The target was an ATP-dependent zinc protease from Nitrosomonas.

Target sequence: MNLFFKNKFFLCTFFLLAMEINAPAEALDGPSAALEQIDTHKKVISPEEYFWIEGQARFSARIDSGAKSTSIHAIDIEVEDAAESMMDNVGKQVSFTIMNEEGDTWSLSRRISSVTQVRNSQGVEYRYNVPLRLGWNNINKTVDVNLRDRSKMTYKLLIGRDWMNREVVIDLEQ

Starting antibody Fv, with heavy (HC) and light (LC) chains each numbered sequentially: VH: QVQLVQSGAEVKKPGESVKVSCKASGYNVEKYSLHWVRQAPGQGLEWMGWILLADGITQYNEKFKGRVTITADKSTSTAYMELSSLRSEDTAVYYCARDTRFNGYWGQGTTVTVSS VL: DIQMTQSPSSLSASVGDRVTITCKASQNSLIHRAWYQQKPGKAPKLLISSGGNLTSGVPSRFSGSGSGTDFTLTISSLQPEDFATYFCQQHYGSQWTFGQGTKVEIK

Modelled complex:
């Protein structure tokens, strides 16, 4: 008997649905109260924070407003039925292992959402992007994350503007 | 073609150490973990640990922590598993493996016999 | 630590029978469940990977199912070449855990 899925899903769904239905902004006759209720989602974030990947995997992250996209350290990257061209693998399953700064590992499989081209001093590098849910301070957001070798970097997770937009403001005084 | 080729059979006495090699070829060895698994006669598979050849990062099964050491030589694409303070219950076939979640690649196995 | 309990430990069946092997993990992991076949004197062979997909060259009579902590391997019509020991496996990150195995004997 699976009692935990019955209780949790019904209660969570019921609360969320009721909250959204009952909050028309113009009916409140108090725009600052309604705007404050809406605007309380933005939080102040430090340049360095812990993030949880898929609700389990804790990473020390660098928060980088100069980066468009989020990237994560991954090993054991393999595409099911891989074609030679990385672009031809969009939509295929990729398996990979993410590894945090402490050497802890988590294995995942996702469909490739896109391929990012990166130019550097060594030429052009291509990276697979996969959807991952990233959480900080009760904010959970799924973004397309670059899988790359960050073995030489202090931070194994870099949070870009794709996660930050509409969620946080960076406090650069830390 | 991905290949994992292991060193030959070993016979050891209790209290000695054994070092088994696994030479990897046919893929970019630096981007993939390499695992060690053993199987005692008539018994199941027992995971011992893994190494990432690129930087030597390892993780061990706690059962073997303190007795097992996994190392690599990147220049020869070879991993090593050393098991110290051998006992008769360490008699097993020792495998190296790379599991890509879509394909499994296993070495041929190395028989280690510990007897007095 | 994640533990895997596999049942039965052995079974005897006739060619053409449907065979079901079950595996239970001590806790739900995020990630990967697999099934291996091992014939005497050989290294284990991966049959079913994450998501229940058959590996290349594995006959369609093999299938995997299940979710959470419980999962099964089914052989829909047992063939003489299916005599082997079968192992379930779970990945937690790069840690591997195996079930104790199920020996399938053909009558």
């Amino acid at each position: 008997m699976n009692l935990f899925f019955k209780n949790k899903f019904f209660l969570c769904t019921f609360f969320l649905l009721a909250m959204e239905i009952n909050a028309p902004a113009e009916a409140l006759d108090g725009p600052s109260a309604a705007l404050e209720q809406i605007d309380t989602h933005k939080k102040v974030i430090s340049p360095e924070e812990y993030f949880w990947i898929e609700g389990q995997a804790r990473f020390s992250a660098r928060i980088d407003s100069g980066a468009k996209s989020t990237s994560i350290h991954a090993i054991d990257i393999e595409v099911e039925d891989a074609a030679e061209s990385m672009m031809d693998n969009v939509g295929k399953q990729v398996s990979f292992t993410i590894m945090n700064e402490e050497g802890d590992t988590w294995s995942l499989s996702r469909r490739i959402s896109s391929v990012t081209q990166v130019r550097n001093s060594q030429g052009v590098e291509y990276r697979y992007n996969v959807p991952l849910r990233l959480g900080w301070n009760n904010i959970n957001k799924t973004v397309d994350v670059n899988l790359r070798d960050r073995s030489k970097m202090t931070y194994k997770l870099l949070i870009g503007r794709d996660w930050m937009n509409r969620e946080v403001v960076i406090d650069l005084e830390q | 073609q991905v290949q994992l080729v292991q060193s030959g059979a070993e016979v050891k006495k209790p209290g000695e150490s054994v070092k088994v090699s696994c030479k990897a070829s046919g893929y970019n060895v630096e981007k993939y973990s390499l695992h060690w698994v053993r199987q005692a006669p008539g018994q199941g598979l027992e995971w011992m640990g893994w190494i990432l050849l690129a930087d030597g990062i390892t993780q061990y099964n706690e059962k073997f922590k303190g007795r097992v050491t996994i190392t690599a030589d990147k220049s020869t694409s070879t991993a090593y598993m050393e098991l110290s303070s051998l006992r008769s219950e360490d008699t097993a076939v020792y495998y190296c493996a790379r599991d890509t979640r879509f394909n499994g690649y296993w070495g041929q196995g190395t028989t280690v016999t510990v007897s007095s | 630590d994640i533990q895997m309990t596999q049942s039965p430990s052995s079974l005897s069946a006739s060619v053409g029978d449907r065979v079901t092997i079950t595996c239970k993990a001590s806790q739900n992991s995020l990630i990967h469940r697999a099934w291996y076949q091992q014939k005497p004197g050989k290294a284990p062979k991966l049959l079913i990977s994450s998501g229940g997909n058959l590996t290349s060259g594995v006959p369609s009579r093999f299938s995997g199912s299940g979710s959470g902590t419980d999962f099964t391997l089914t052989i829909s019509s047992l063939q003489p070449e299916d005599f082997a020991t079968y192992f379930c496996q779970q990945h937690y990150g790069s840690q591997w855990t195996f079930g104790q195995g199920t020996k399938v004997e053909i009558k």

All structures and binding outcomes described here came from computational prediction and were not measured.

The first trial placed valine at HC Trp50 and leucine at HC Arg101, and was predicted to weaken binding greatly relative to the starting design, which served as the parent. The tryptophan had lain against target Ile75 and Thr105, while the arginine hydrogen-bonded to target Thr97 and Ser107. The variant could not be placed reliably, perhaps because the replacements offered less surface and no polar groups.

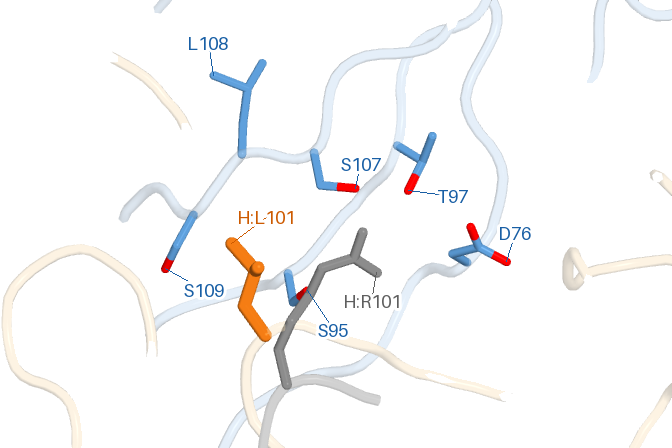
Leucine in place of HC Arg101 near target Ser95, Thr97 and Ser107, with the old side chain gray, the new one orange and target residues blue. The close-ups each come from a single predicted structure, whose polar contacts are dashed; the text counts only contacts that most of the models share.

Trial 2 introduced tyrosine in place of HC Asp55, serine in place of LC Ile31 and glutamine in place of LC Gly93. Binding was predicted to weaken sharply. The aspartate had only grazed target Ser151, whereas the isoleucine rested on target Ser107 and the glycine backbone hydrogen-bonded to it. No dependable pose emerged, so the responsible edit was unclear.

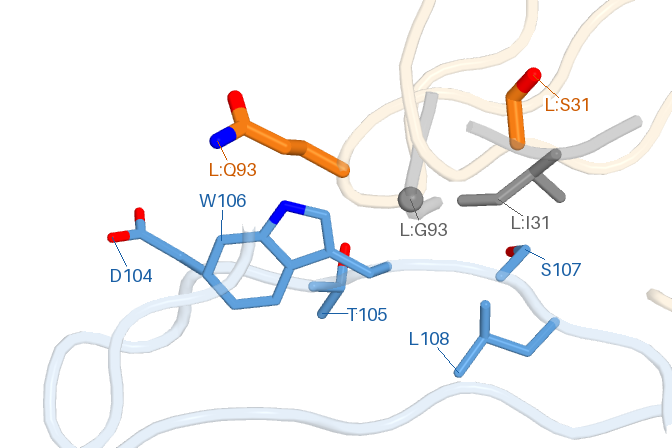
Glutamine in place of LC Gly93 and serine in place of LC Ile31, beside target Thr105, Trp106 and Ser107.

Leucine in place of both HC Tyr32 and HC Ile57, in trial 3, was predicted to weaken binding severely. The tyrosine had covered target Asp76 and Ile77 and hydrogen-bonded to the latter's backbone, and the isoleucine had met target Met99. The new pose was uncertain, but leucine may have been a poor substitute for a flat ring.

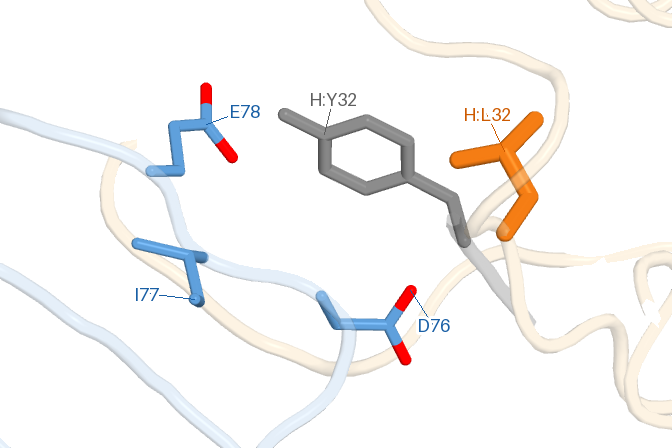
Leucine in place of HC Tyr32, near target Asp76, Ile77 and Glu78.

Trial 4 combined tyrosine in place of HC Arg101 with arginine in place of LC Leu30, and predicted binding weakened greatly. The edits removed the arginine that reached target Thr97 and Ser107 and put a charge where leucine had nestled among target Glu54, Gln56 and Leu108. Either could have left the complex without a settled arrangement.

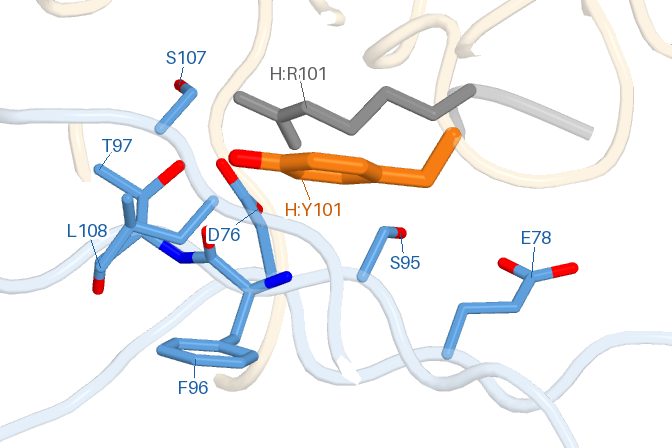
Tyrosine in place of HC Arg101, overlaid on the parent's pose near target Ser95, Thr97 and Ser107.

In trial 5, serine in place of HC Leu52, phenylalanine in place of HC Ile57 and methionine in place of HC Gln59 were predicted to weaken binding substantially. These CDR-H2 residues had contacted target Ile75, Met99 and, faintly, Thr105, respectively. No trustworthy pose resulted, although serine plausibly left Ile75 without a nonpolar partner.

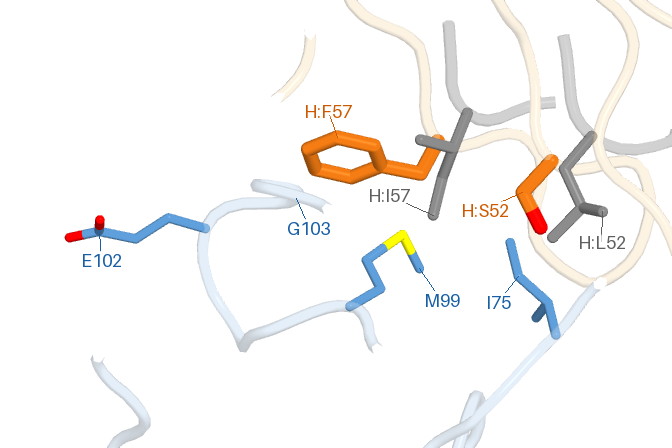
Phenylalanine in place of HC Ile57 and serine in place of HC Leu52, near target Ile75 and Met99.

Trial 6 tested glycine in place of HC Ile57, asparagine in place of LC Gly93 and histidine in place of LC Ser94. It was predicted to weaken binding greatly. Glycine removed the side chain facing target Met99, and larger residues may have disturbed the CDR-L3 backbone bonds to target Ser107 and Thr105. The pose was too uncertain to confirm this.

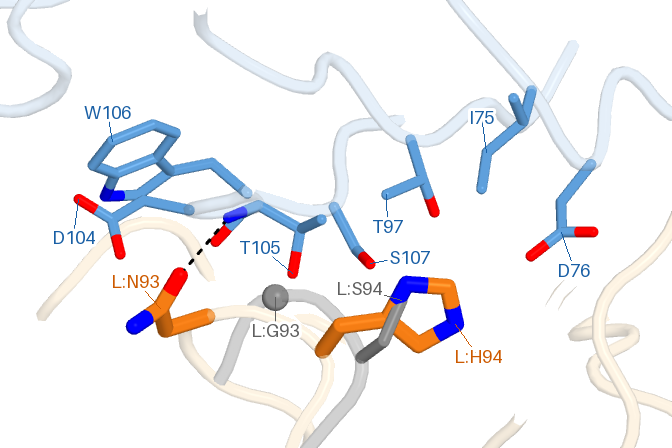
Histidine in place of LC Ser94 and asparagine in place of LC Gly93, beside target Thr105 and Ser107.

Aspartate in place of HC Leu52, leucine in place of HC Phe102 and proline in place of LC Ile31 made up trial 7, where predicted binding weakened drastically. No clear pose was found, and each edit was a plausible cause. Aspartate brought charge toward target Ile75, leucine replaced a ring spanning target Glu78 to Glu80 and Ser95, and proline constrained the loop beside target Ser107.

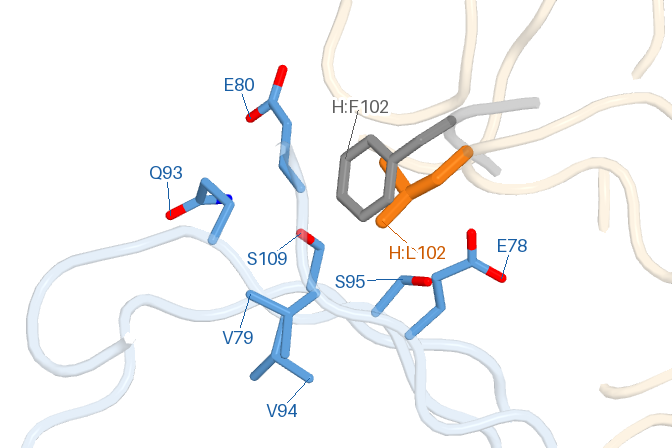
Leucine in place of HC Phe102, overlaid on the parent's pose near target Glu78, Val79, Glu80 and Ser95.

Trial 8, with alanine in place of HC Phe102 and lysine in place of HC Asn103, was predicted to weaken binding. Of the phenylalanine's partners, alanine retained only target Glu78, which the asparagine had brushed and the lysine failed to engage. The pose shifted, bringing HC Asp99 near the like-charged Glu78 and ending the packing of LC Ser94 on target Thr105. The ring may have helped set the binder's position.

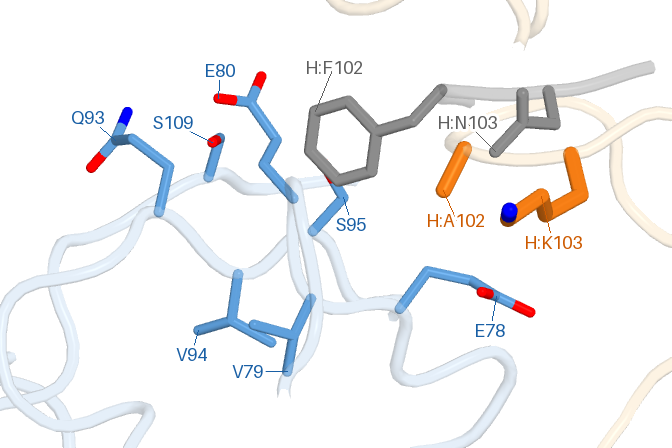
Alanine in place of HC Phe102 and lysine in place of HC Asn103, near target Glu78, Glu80 and Ser95.

Trial 9 paired leucine in place of HC Tyr32 with arginine in place of HC Thr100. Binding was predicted to weaken greatly. The threonine had lacked a stable target contact, and the variant had no reliable pose. The edit shared with trial 3 cast suspicion on losing the ring over target Asp76 and Ile77, though the bulky arginine could have contributed.

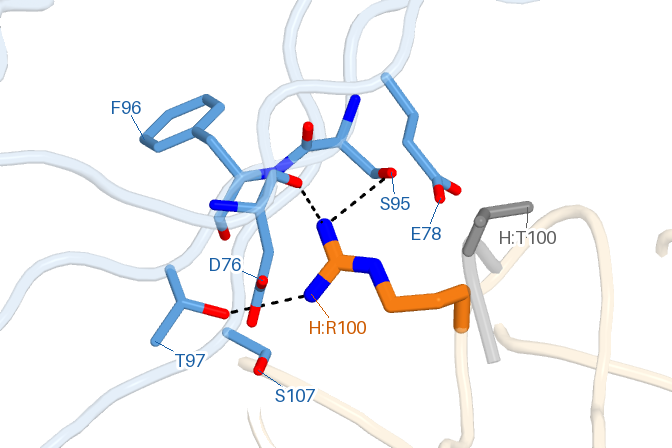
Arginine in place of HC Thr100, near target Asp76, Glu78 and Thr97.

In trial 10, histidine in place of HC Arg101, isoleucine in place of LC Leu30 and serine in place of LC Ile31 were predicted to strengthen binding. The histidine gave up the arginine's hydrogen bonds but lay against target Ser95, Ser107 and Leu108, bonding to the Leu108 backbone. The isoleucine added packing on target Trp106 and a backbone bond to target Gln56, while the serine bonded to the Ser107 backbone.

Nearby, LC His32 paired backbone to backbone with Ser107 and LC His91 engaged target Thr105, although LC Ser94 lost Thr105 and LC Asn53 lost target Glu80. The smaller side chains may together have allowed a closer fit along this strand. The variant became the parent.

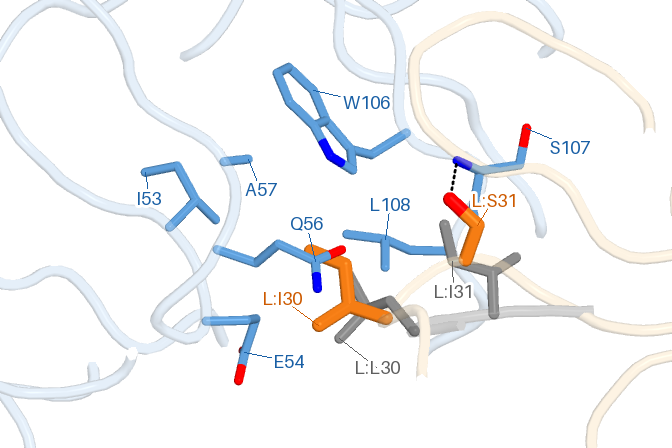
Isoleucine in place of LC Leu30 and serine in place of LC Ile31, near target Gln56, Trp106, Ser107 and Leu108.

Trial 11 introduced arginine in place of both HC Tyr32 and LC Ser31, with phenylalanine in place of LC His32, and predicted binding weakened sharply. The HC arginine traded the bond to target Ile77 for salt bridges with target Asp76 and Glu78. However, both LC positions lost their hydrogen bonds to target Ser107, and LC His91 left target Thr105. The new charge pairs apparently could not offset this release of the strand.

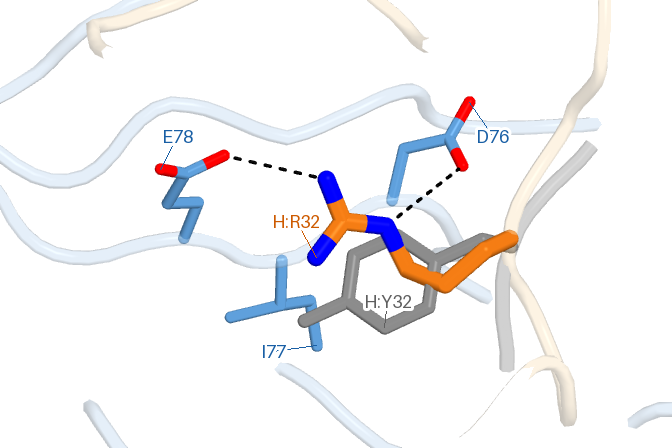
Arginine in place of HC Tyr32, near target Asp76, Ile77 and Glu78.

Lysine in place of HC Ser33, serine in place of HC Asn103 and tryptophan in place of HC Tyr105, in trial 12, were predicted to leave binding essentially unchanged. The lysine kept the backbone bond to target Asp76, formed a salt bridge with it and reached target Ile75 and Thr97. The serine preserved the asparagine's bond to target Glu78, while the tryptophan made no lasting contact. LC His91 lost target Thr105, possibly cancelling the gains, and the parent was retained.

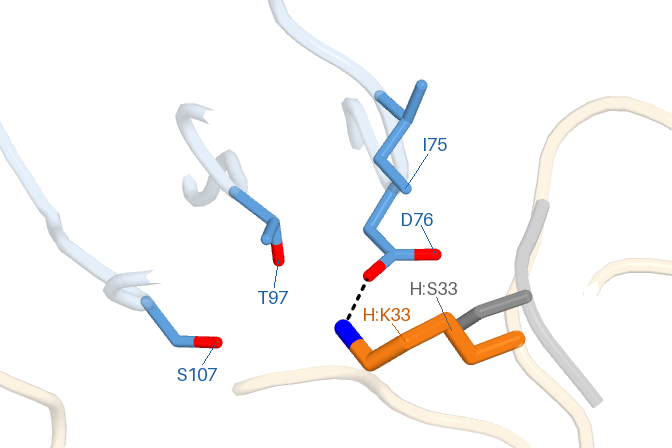
Lysine in place of HC Ser33, near target Ile75, Asp76 and Thr97.

Trial 13 used arginine in place of HC Tyr105 and asparagine in place of LC His91, and was predicted to weaken binding greatly. The arginine lost the tyrosine's marginal contact with target Glu78. The asparagine still bonded to target Ser107 but lacked the histidine's hold on target Thr105 and Trp106. Because trial 12 had tolerated similar losses, the contacts did not fully explain the drop.

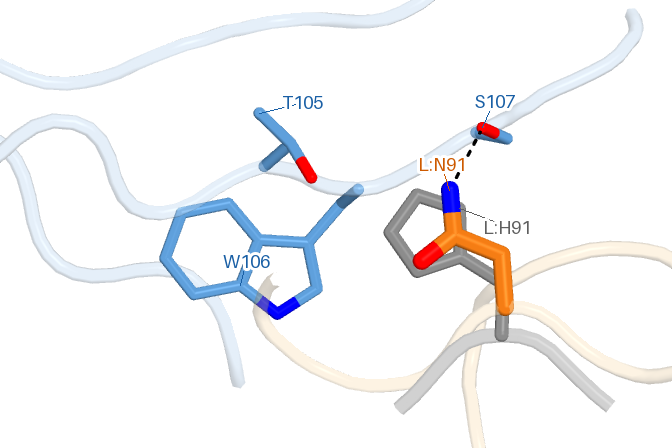
Asparagine in place of LC His91, beside target Thr105, Trp106 and Ser107.

Phenylalanine in place of HC Tyr32 and arginine in place of LC Asn53, in trial 14, were predicted to strengthen binding. The phenylalanine gave up the hydrogen bond to target Ile77 but packed across target Asp76, Ile77 and Glu78, suggesting that the ring mattered more than the hydroxyl. The long arginine formed a salt bridge with target Glu80, where the asparagine had been disengaged. Both edits entered the new parent.

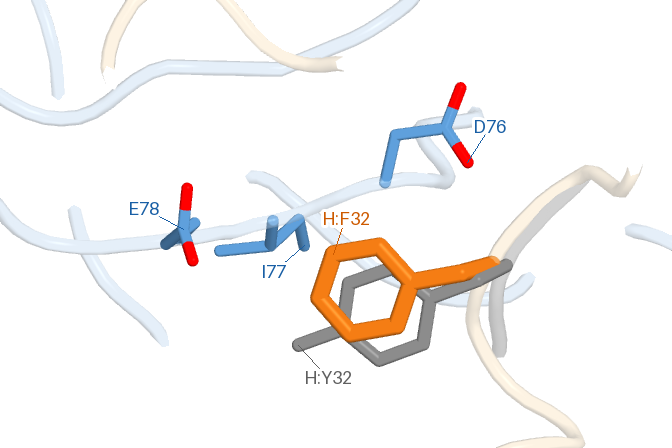
Phenylalanine in place of HC Tyr32, near target Asp76, Ile77 and Glu78.

Trial 15 tested leucine in place of HC His101 and isoleucine in place of LC His32. Predicted binding weakened severely. The leucine still touched target Ser95 and Ser109 but lost target Leu108 and the backbone bond to Ser95. The isoleucine kept some packing but lost the hydrogen bonds to the backbones of target Ser107 and Leu108, and HC Asn103 released target Glu78. Nonpolar bulk seemed unable to replace the histidines' combination of flat shape and polarity.

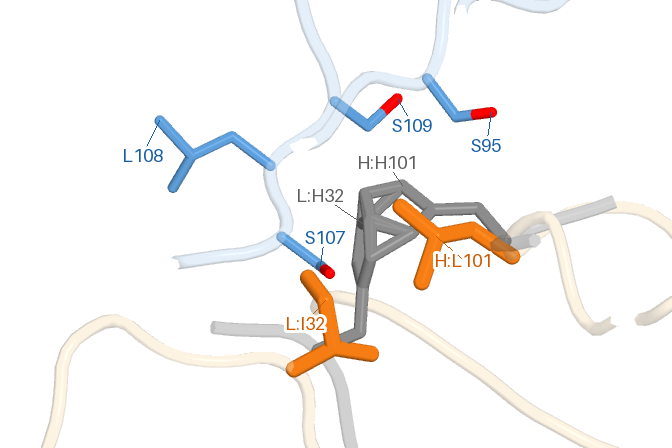
Leucine in place of HC His101 and isoleucine in place of LC His32, near target Ser95, Ser107, Leu108 and Ser109.

In trial 16, tyrosine in place of both HC Leu52 and HC Asp55 was predicted to strengthen binding. HC Tyr52 kept the leucine's contact with target Ile75 and added packing and a hydrogen bond at target Asp149. HC Tyr55 lay against target Ser151 and Lys152, where the aspartate had scarcely reached. HC His101 also gained contact with target Ser107. The rings probably helped by extending the interface onto a neighboring target loop, and both were kept.

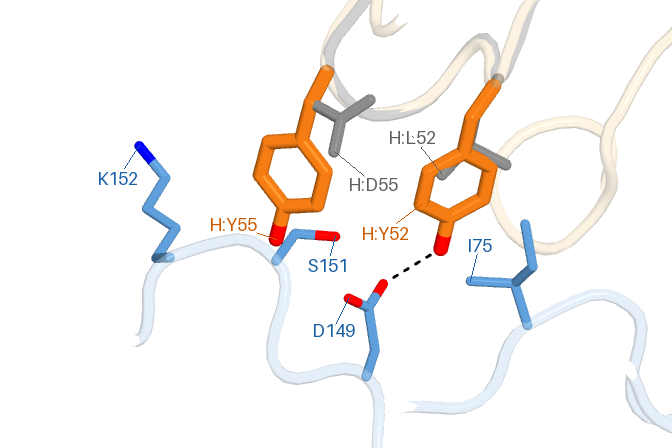
Tyrosine in place of HC Leu52 and HC Asp55, near target Ile75, Asp149, Ser151 and Lys152.

This variant was the best overall and was predicted to bind far more strongly than the starting design. It carried the edits of trials 10, 14 and 16.

Final sequences: VH: QVQLVQSGAEVKKPGESVKVSCKASGYNVEKFSLHWVRQAPGQGLEWMGWIYLAYGITQYNEKFKGRVTITADKSTSTAYMELSSLRSEDTAVYYCARDTHFNGYWGQGTTVTVSS VL: DIQMTQSPSSLSASVGDRVTITCKASQNSISHRAWYQQKPGKAPKLLISSGGRLTSGVPSRFSGSGSGTDFTLTISSLQPEDFATYFCQQHYGSQWTFGQGTKVEIK

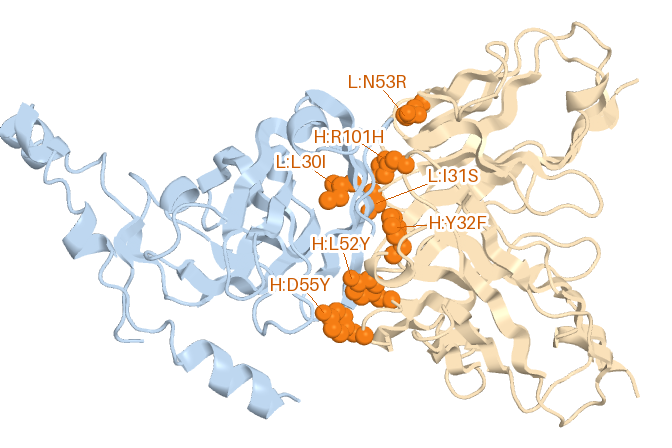
The final complex, with the target pale blue, the binder pale orange and side chains that differ from the start as orange spheres.

Although no edit was tested alone, the predictions favored a consistent pattern. Along target Thr105 to Ser109, they favored compact hydrogen-bonding residues: histidines at HC 101, LC 32 and LC 91, and serine at LC 31, with nonpolar LC Ile30 covering target Trp106 and Leu108. Across target Asp76 to Glu80, they favored aromatic rings at HC 32 and HC 102, supported by HC Ser33 at Asp76, HC Arg98 at Glu78 and LC Arg53 at Glu80. Tyrosines at HC 52 and HC 55 suited target Ile75 and the loop from Asp149 to Lys152.

The predictions disfavored variants with aliphatic residues at HC 32, 101 or 102, small polar residues at HC 52, or side chains added at LC Gly93. New salt bridges were not enough when hydrogen bonds to the strand around target Ser107 were lost.